# An antibody Fv against an XRE-family helix-turn-helix domain

A glycine in a short loop, its backbone unshielded by any side chain, marked the site on the target, the XRE-family helix-turn-helix domain of a DNA-binding transcriptional regulator from Sphingobacterium. The surrounding helices offered charged residues and leucines.

Target sequence: MAQSQYRDQEYLVKLGNHIKAIREKKGLSQEDLAELCDVDTRQIGRIERAETNSTISILKKIADKLNINISQLLDF

Starting antibody Fv: VH: QVQLVQSGAEVKKPGASVKVSCKASGYDFTDKNIHWVRQAPGQGLEWMGYIAIEFNLTKYNEKFKGKATMTSDTSASTAYMELSSLRSDDTAVYYCARIPGPFISGEDYWGQGTTVTVSS VL: DIVMTQSPSTLSASVGDRVTITCKASQSIGRALAWYQQKPGKAPKLLISDASTLQSGVPSRFSGSGSGTEFTLTISSLQPDDFATYFCQQYYKTPRTFGQGTKLEIK

Backbone model:
């Protein structure tokens, strides 16, 4: 049958908004962050709009490229 | 107290290059982007791009890709813009600026401008 | 690129007049619009961000309004210090673009 991954949409919305806030405070566009992370700009956009159930690995990469600890990325 | 001080006016021949400096003081240089804006004689303002100093990442207006190179030296708190293969239509005043982003309210700070004149 | 079109290009007015400068975007930019003032030989100075937010130290006779594609800068009672060139700028999308400018001259 169809499988589904557990998904907490409310948490993903808060996470996406927090990532956006940090990125913008750092003066970075979505394209800039995507370049730093070596990912497609659309992927950054989908994460910030809570359109993906992001893996801990991509979140770790985002935190690293923003020069913050992942705990700061999750502190919302 | 925030101040951006640019290098002096330059007169160049076509084909030469020029490097304009923008020395920042009064804040942590790496915390803010530096934008470059030009204004040709009798014309309006054109946004050229910015450098995100903390990340050593540049964003160019596509019009100026290949013409302009933006760099920084964090030990000197100085941003640079180099213009290559100068032509007469590169004659303009070039400004560096710290201007607010969409979610950062605050004051703008501009250098005094650097006049680059390209004459044949 | 988002084209910003200002009107009028030149405006003649007297001290005490109310003036309005209009800026139109070629596509919706939400409220991501700034107004700058520039006097001859000087760098631009930010007056208004986010379409209507007045910057610190800017006189209250300046106001901005609009969203989407149409925006206005209003000076409710012109003072001698207000004769300058005014630019709108969108920062919704890269590259940031300015309007062509409106020169406000003394009549």
């Amino acid at each position: 049958m169809a499988q589904s991954q557990y998904r907490d949409q409310e948490y993903l919305v808060k996470l996406g908004n927090h990532i956006k806030a940090i990125r913008e405070k750092k003066g970075l566009s979505q394209e800039d962050l995507a370049e730093l992370c070596d990912v497609d700009t659309r992927q950054i956009g989908r994460i910030e709009r809570a359109e993906t159930n992001s893996t801990i690995s991509i979140l770790k990469k985002i935190a690293d490229k923003l020069n913050i600890n992942i705990s700061q990325l999750l502190d919302f | 107290q925030v101040q951006l001080v640019q290098s002096g006016a330059e007169v160049k021949k076509p084909g030469a290059s020029v490097k304009v400096s923008c020395k920042a003081s009064g804040y942590d240089f790496t915390d803010k982007n530096i934008h470059w804006v030009r204004q040709a004689p009798g014309q309006g303002l054109e946004w050229m791009g910015y450098i995100a100093i903390e990340f050593n990442l540049t964003k160019y207006n596509e019009k100026f890709k290949g013409k302009a190179t933006m760099t920084s030296d964090t030990s000197a708190s100085t941003a640079y813009m180099e213009l290559s293969s100068l032509r007469s239509d590169d004659t303009a005043v070039y400004y560096c600026a710290r201007i607010p982003g969409p979610f950062i309210s605050g004051e703008d700070y501009w250098g005094q401008g650097t006049t680059v004149t390209v004459s044949s | 690129d988002i084209v910003m079109t200002q009107s009028p290009s030149t405006l003649s007015a007297s001290v005490g007049d109310r003036v309005t400068i209009t800026c139109k975007a070629s596509q919706s930019i939400g409220r991501a619009l700034a107004w700058y003032q520039q006097k001859p030989g000087k760098a631009p100075k930010l007056l208004i961000s986010d379409a209507s937010t007045l910057q610190s130290g800017v006189p209250s006779r300046f106001s901005g309004s609009g969203s989407g594609t149409e925006f206005t800068l209003t000076i409710s009672s012109l003072q001698p210090d207000d004769f300058a060139t005014y630019f709108c700028q969108q920062y919704y999308k890269t590259p940031r673009t300015f309007g062509q400018g409106t020169k406000l001259e003394i009549k």

All structures and binding effects described here were predicted by computation, not measured in a laboratory. Residues are numbered sequentially along each chain.

Initially, heavy-chain CDR-H2 supplied most of the interface through Y50, E54, F55, L57 and K59, joined by N33 in CDR-H1 and by F103 and I104 in CDR-H3. Each mutant was made from, and compared with, the best design so far, called the template.

## CDR-H2 and the leucine patch

The predicted outcome of heavy-chain F55→Y was a large loss of binding. The phenylalanine had rested against target K26, L28, L36 and L66, whereas the mutant could not be placed reliably. Tyrosine adds only a hydroxyl, which was probably costly to bury among leucines.

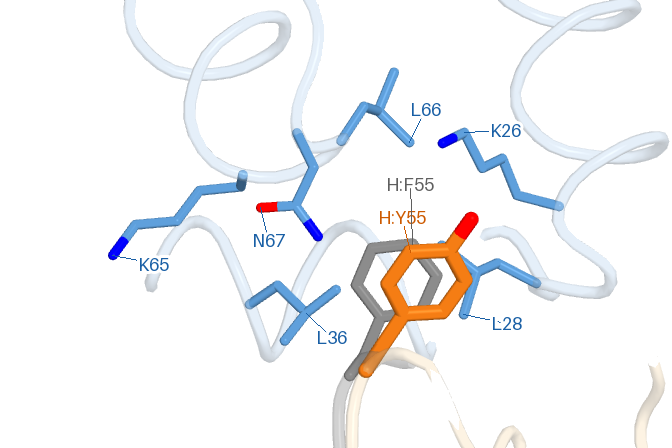
Heavy-chain F55→Y laid onto the template's pose, with the old side chain gray, the new one orange, and target residues including K26, L28, L36 and L66 blue. These views use one predicted model apiece and draw its polar contacts as dashes; only those that persist from model to model count as bonds in the text.

Heavy-chain L57→F was predicted to make the antibody a looser binder than the template. Both side chains lay against target D32, E35 and L36, and heavy-chain F55 gained contact with target N67. The contacts did not explain the loss, though a rigid ring may fit this helix less comfortably than leucine.

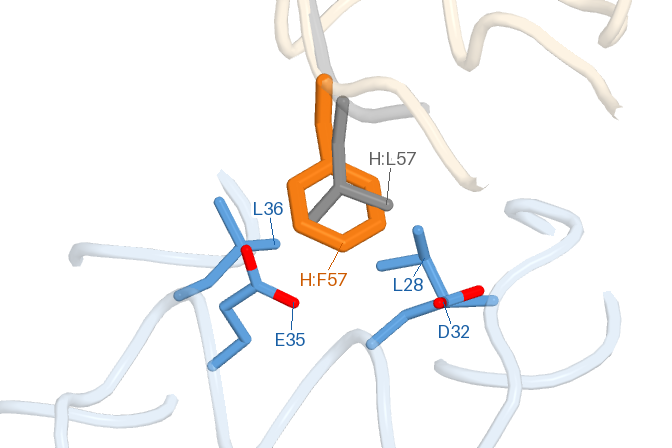
Heavy-chain L57→F beside target L28, D32, E35 and L36.

## CDR-H1 and CDR-H3 at the target loop

Together, heavy-chain N33→V and I104→P strongly disfavored modelled binding. The asparagine had hydrogen-bonded to the backbone of target G27, and the isoleucine had leaned on target K25. No dependable bound arrangement remained. Valine's side chain cannot form hydrogen bonds and proline restricts a loop, but their effects could not be separated.

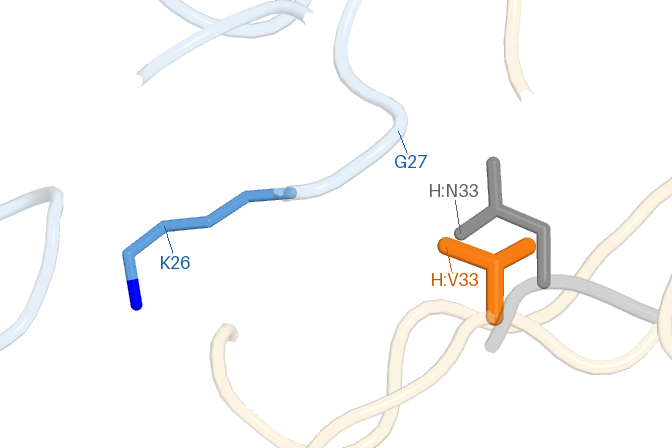
Heavy-chain N33→V beside target K26 and G27.

Predicted binding after heavy-chain I104→G alone was much weaker. The change removed the side chain that had met target K25 and left the antibody's placement uncertain. Lost packing or a slacker CDR-H3 could have been responsible.

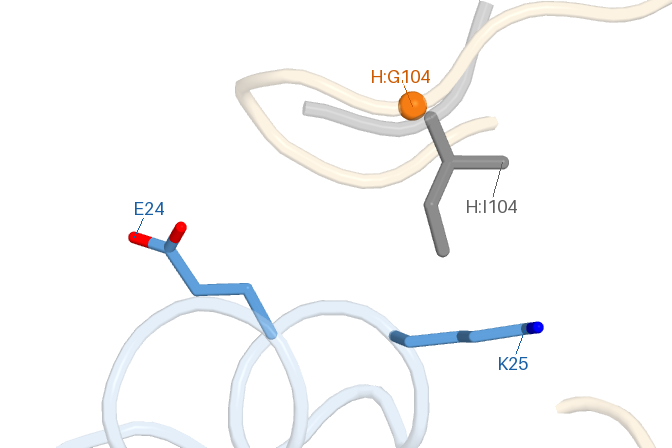
Heavy-chain I104→G laid onto the template's pose near target E24 and K25.

## CDR-H2 and CDR-H3 opposite acidic residues

The computed outcome of heavy-chain K59→H with P102→E was an improvement, and this mutant became the template. The lysine's salt bridges to target E31 and D32 gave way to a histidine hydrogen bond to D32. In CDR-H3, the glutamate grazed target S29, where proline had made no lasting contact. Neither change could be credited alone, and the contacts offered no clear reason for the gain.

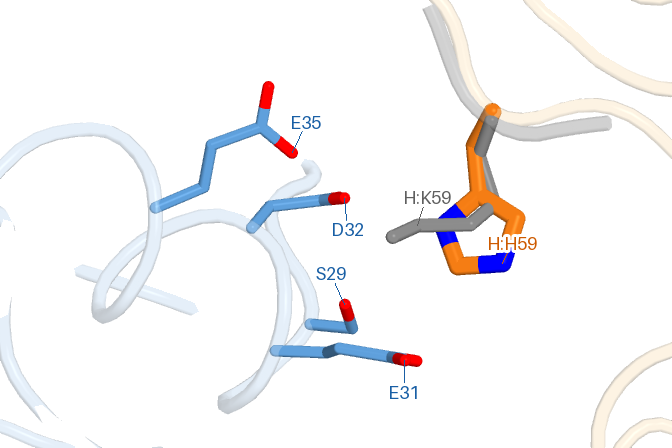
Heavy-chain K59→H beside target S29, E31, D32 and E35.

Heavy-chain F103→G made the antibody a tighter binder in the prediction and was carried forward. The ring had pressed against target E24, which glycine only brushed. Since contact diminished, the benefit may have come from relieving crowding or allowing CDR-H3 a different backbone shape.

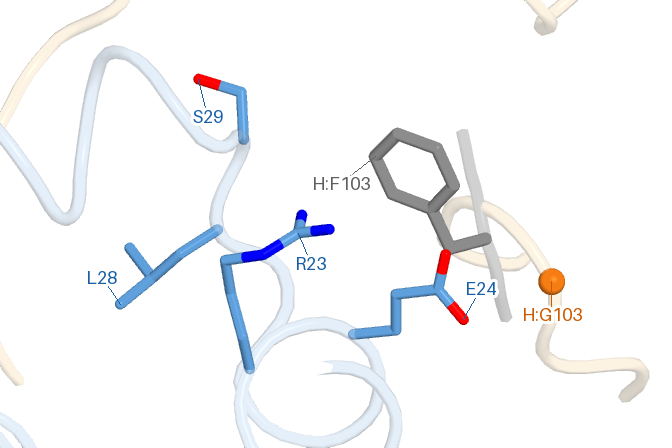
Heavy-chain F103→G beside target R23, E24, L28 and S29.

## The CDR-H2 salt bridge and the periphery

Heavy-chain E54→Y strongly disfavored predicted binding. The glutamate had formed a salt bridge with target K26 and a hydrogen bond with target N67, while the mutant yielded no trustworthy complex. A bulky, neutral ring presumably could not replace that charge pairing.

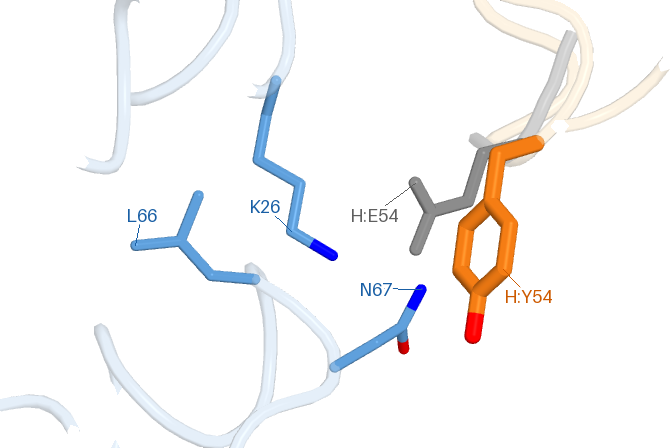
Heavy-chain E54→Y laid onto the template's pose near target K26, L66 and N67.

Modelled binding after heavy-chain P100→R was weaker. Neither residue touched the target consistently, so direct contacts gave no explanation. Proline may have helped to hold CDR-H3 in shape.

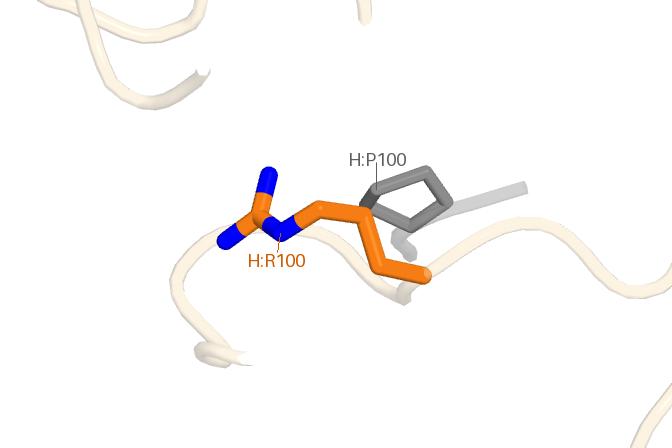
Heavy-chain P100→R, with no target residue close enough to draw.

For heavy-chain E54→Q, the predicted outcome was a large loss. Glutamine only skimmed target K26 and N67, forming neither the salt bridge nor the hydrogen bond. Because it nearly matches glutamate in size but is neutral, this comparison pointed to the negative charge as the important property.

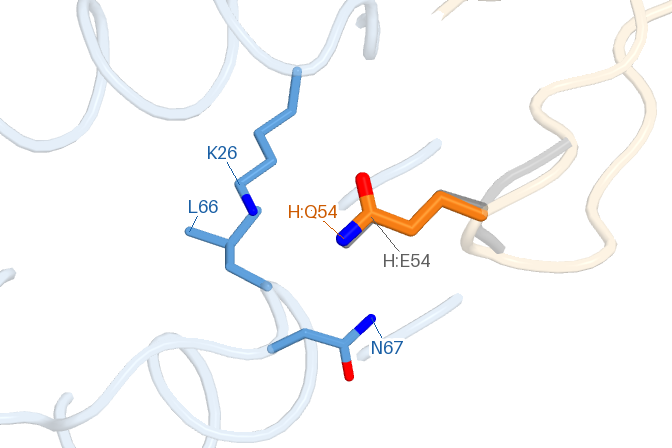
Heavy-chain E54→Q beside target K26, L66 and N67.

Heavy-chain E54→T was expected to give a far looser binder. Where glutamate had held target K26 and N67, no reliable interface could be modelled. Threonine is shorter and uncharged, so the result again suggested a need for a carboxylate within reach of the lysine.

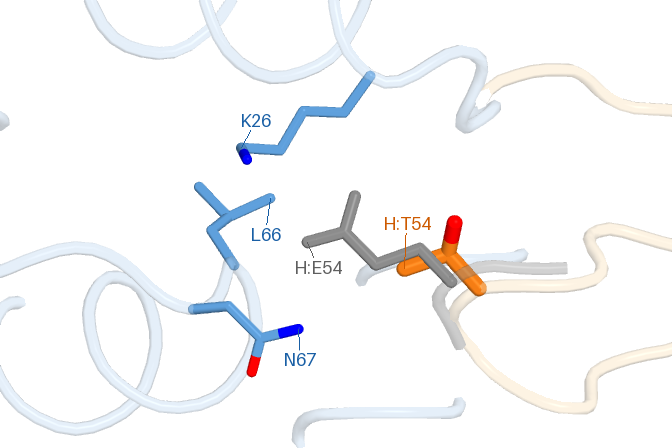
Heavy-chain E54→T beside target K26, L66 and N67.

Light-chain Q55→E, in CDR-L2, favored predicted binding and joined the template. Neither residue made sustained contact with the target. The added charge might have acted at a distance or influenced neighboring loops, but the contacts could not establish a cause.

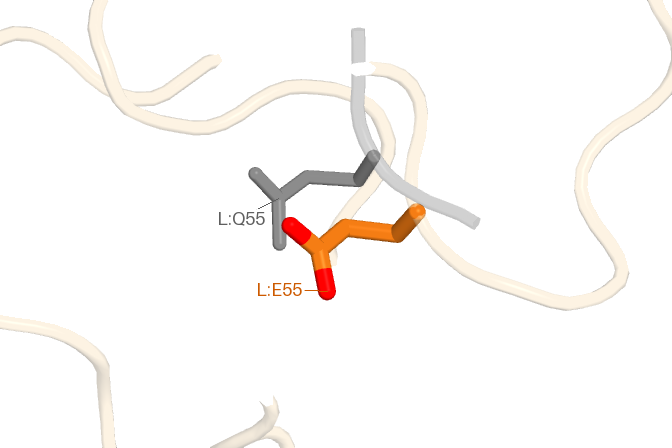
Light-chain Q55→E, with no target residue close enough to draw.

## Across the CDR-H2 face

Computed binding after heavy-chain H59→K with E102→P, which restored both starting residues, was about the same. Histidine's hydrogen bonds to target S29 and D32 were exchanged for salt bridges to E31 and D32. Proline kept the glutamate's contact with target E24 without bringing like charges together. The template retained heavy-chain H59 and E102, although their earlier advantage apparently depended on the rest of the sequence.

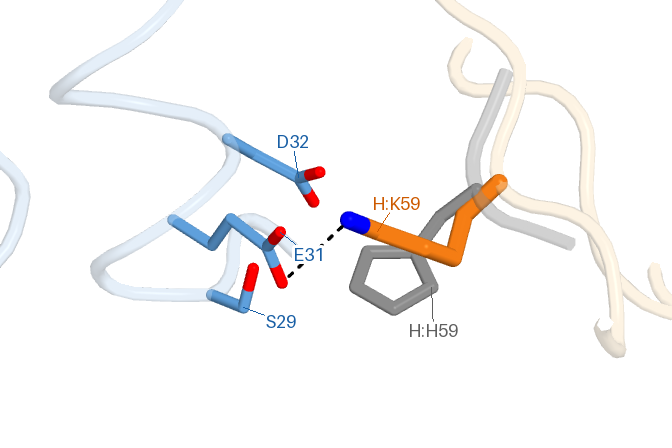
Heavy-chain H59→K beside target S29, E31 and D32.

The modelled outcome of heavy-chain Y50→W with E54→R was a severe loss. The tyrosine had hydrogen-bonded to target D32 and the glutamate had paired with target K26; the mutant had no well-defined placement. Arginine probably repelled the lysine, while the effect of the larger tryptophan remained unknown.

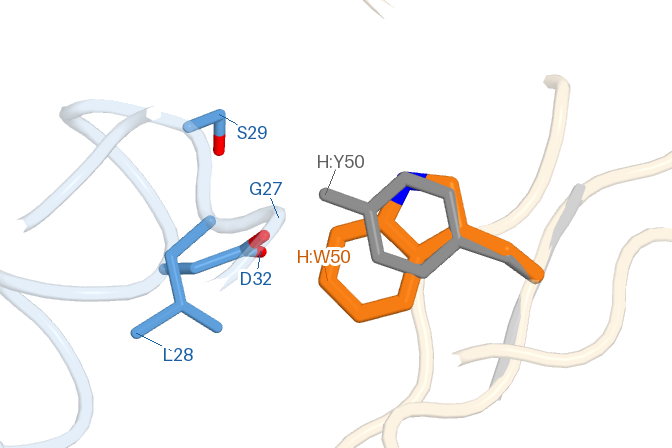
Heavy-chain Y50→W laid onto the template's pose near target G27, L28, S29 and D32.

Heavy-chain F55→R was predicted to loosen binding greatly. The ring's packing against target K26, L28, L36 and L66 gave way to an uncertain complex. As with tyrosine, a polar group, here a charged one, seemed ill suited to this largely hydrophobic patch.

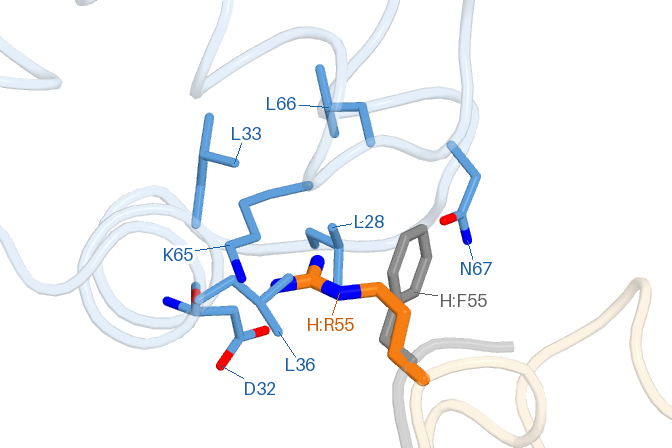
Heavy-chain F55→R laid onto the template's pose near target L28, L36, K65 and L66.

## Heavy-chain loops around the target glycine

Heavy-chain N33→R strongly disfavored computed binding. Arginine made only glancing contact with target G27, and the backbone hydrogen bond disappeared. Heavy-chain H59 also lost its hold on target D32, and heavy-chain E102 no longer had its charge near target E24, suggesting that the long side chain had shifted the interface.

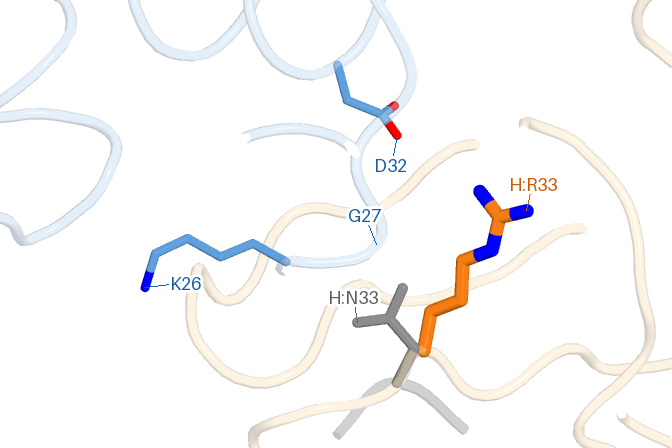
Heavy-chain N33→R beside target K26, G27 and D32.

Predicted binding after heavy-chain F55→G with I104→L was much weaker, and the mutant could not be positioned with confidence. Glycine removed the ring from the target's leucine patch, whereas the isoleucine in this template had only brushed target E24, K25 and G27. Losing the ring was a plausible cause, but neither change was tested alone.

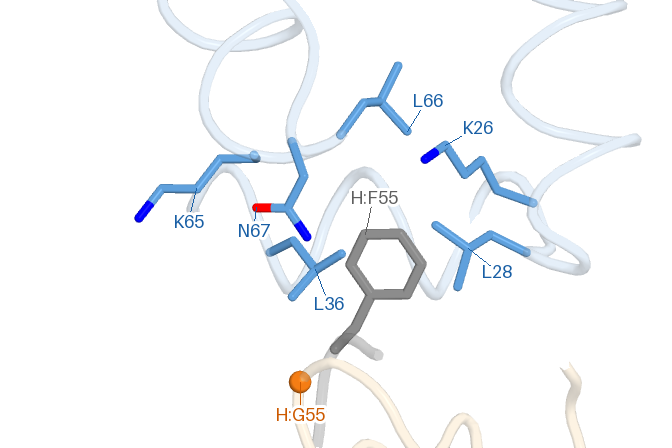
Heavy-chain F55→G laid onto the template's pose near target K26, L28, L36 and L66.

The expected outcome of heavy-chain N33→I was a loss of binding. Isoleucine lay against target G27 but could not reproduce asparagine's hydrogen bond to its backbone. Nonpolar contact seemed an incomplete substitute, though it cost less than arginine had.

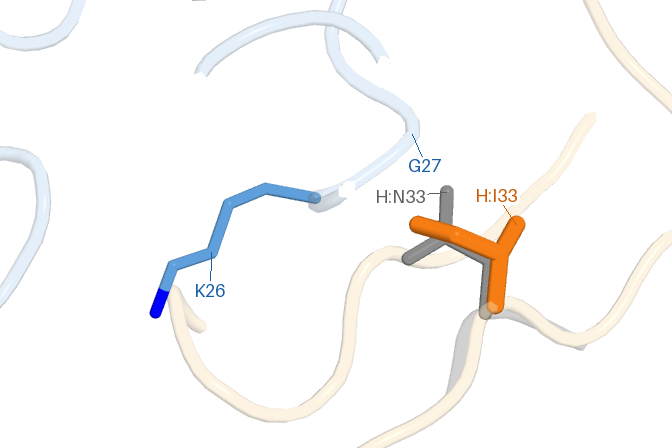
Heavy-chain N33→I beside target K26 and G27.

Heavy-chain G103→S made the antibody a far looser binder in the model. Glycine had lightly touched target E24 and K25, and serine grazed only E24, too small a difference to explain the result. Since glycine had also outperformed phenylalanine, the loop may have needed its backbone freedom or lacked room for a side chain.

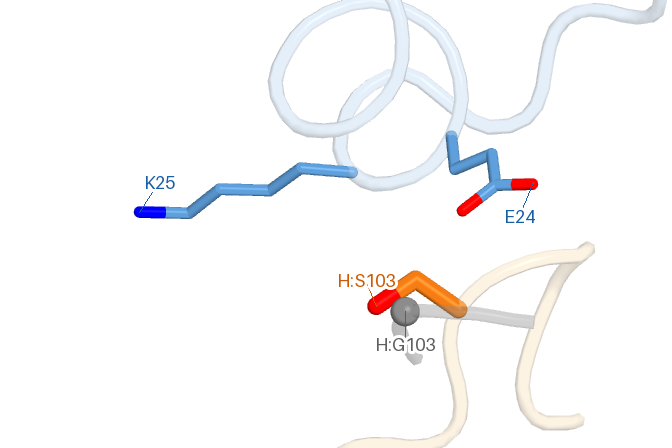
Heavy-chain G103→S beside target E24 and K25.

## The whole interface

The best design of the series combined heavy-chain K59→H, P102→E and F103→G with light-chain Q55→E. Its interface was modelled with confidence, and its predicted binding was far better than that of the starting design.

Final sequence: VH: QVQLVQSGAEVKKPGASVKVSCKASGYDFTDKNIHWVRQAPGQGLEWMGYIAIEFNLTHYNEKFKGKATMTSDTSASTAYMELSSLRSDDTAVYYCARIPGEGISGEDYWGQGTTVTVSS VL: DIVMTQSPSTLSASVGDRVTITCKASQSIGRALAWYQQKPGKAPKLLISDASTLESGVPSRFSGSGSGTEFTLTISSLQPDDFATYFCQQYYKTPRTFGQGTKLEIK

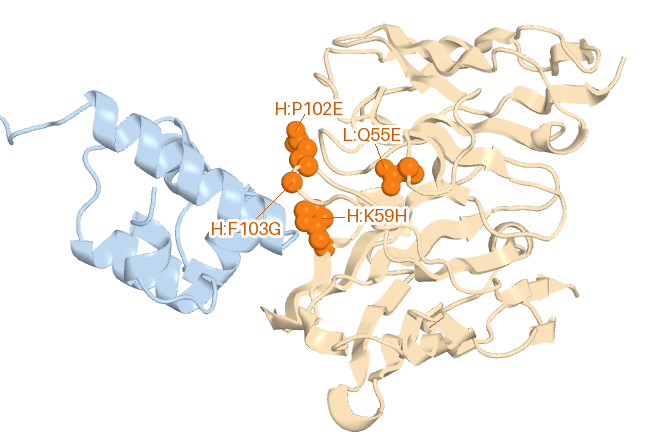
The final complex, with the target pale blue, the binder pale orange, and side chains that differ from the start as orange spheres.

The predictions favored an interface carried by the heavy chain: a nonpolar ring at F55 against target L28, L36 and L66, a carboxylate at E54 for target K26 and N67, and a compact amide at N33 for the backbone of target G27. Around target D32, heavy-chain L57 fared better than phenylalanine, while heavy-chain Y50 and H59 supplied hydrogen bonds. Those two were never changed alone, and heavy-chain K59 with P102 served about equally well in the final background.

In heavy-chain CDR-H3, the predictions preferred glycine at 103, proline over arginine at 100 and, in the starting background, isoleucine over glycine at 104. They also preferred light-chain E55 despite its lack of steady target contact. The heavy-chain changes they disfavored most were adding polarity at 55, removing the negative charge at 54, placing arginine at 33, shrinking 104 to glycine, and replacing G103 with even a small serine.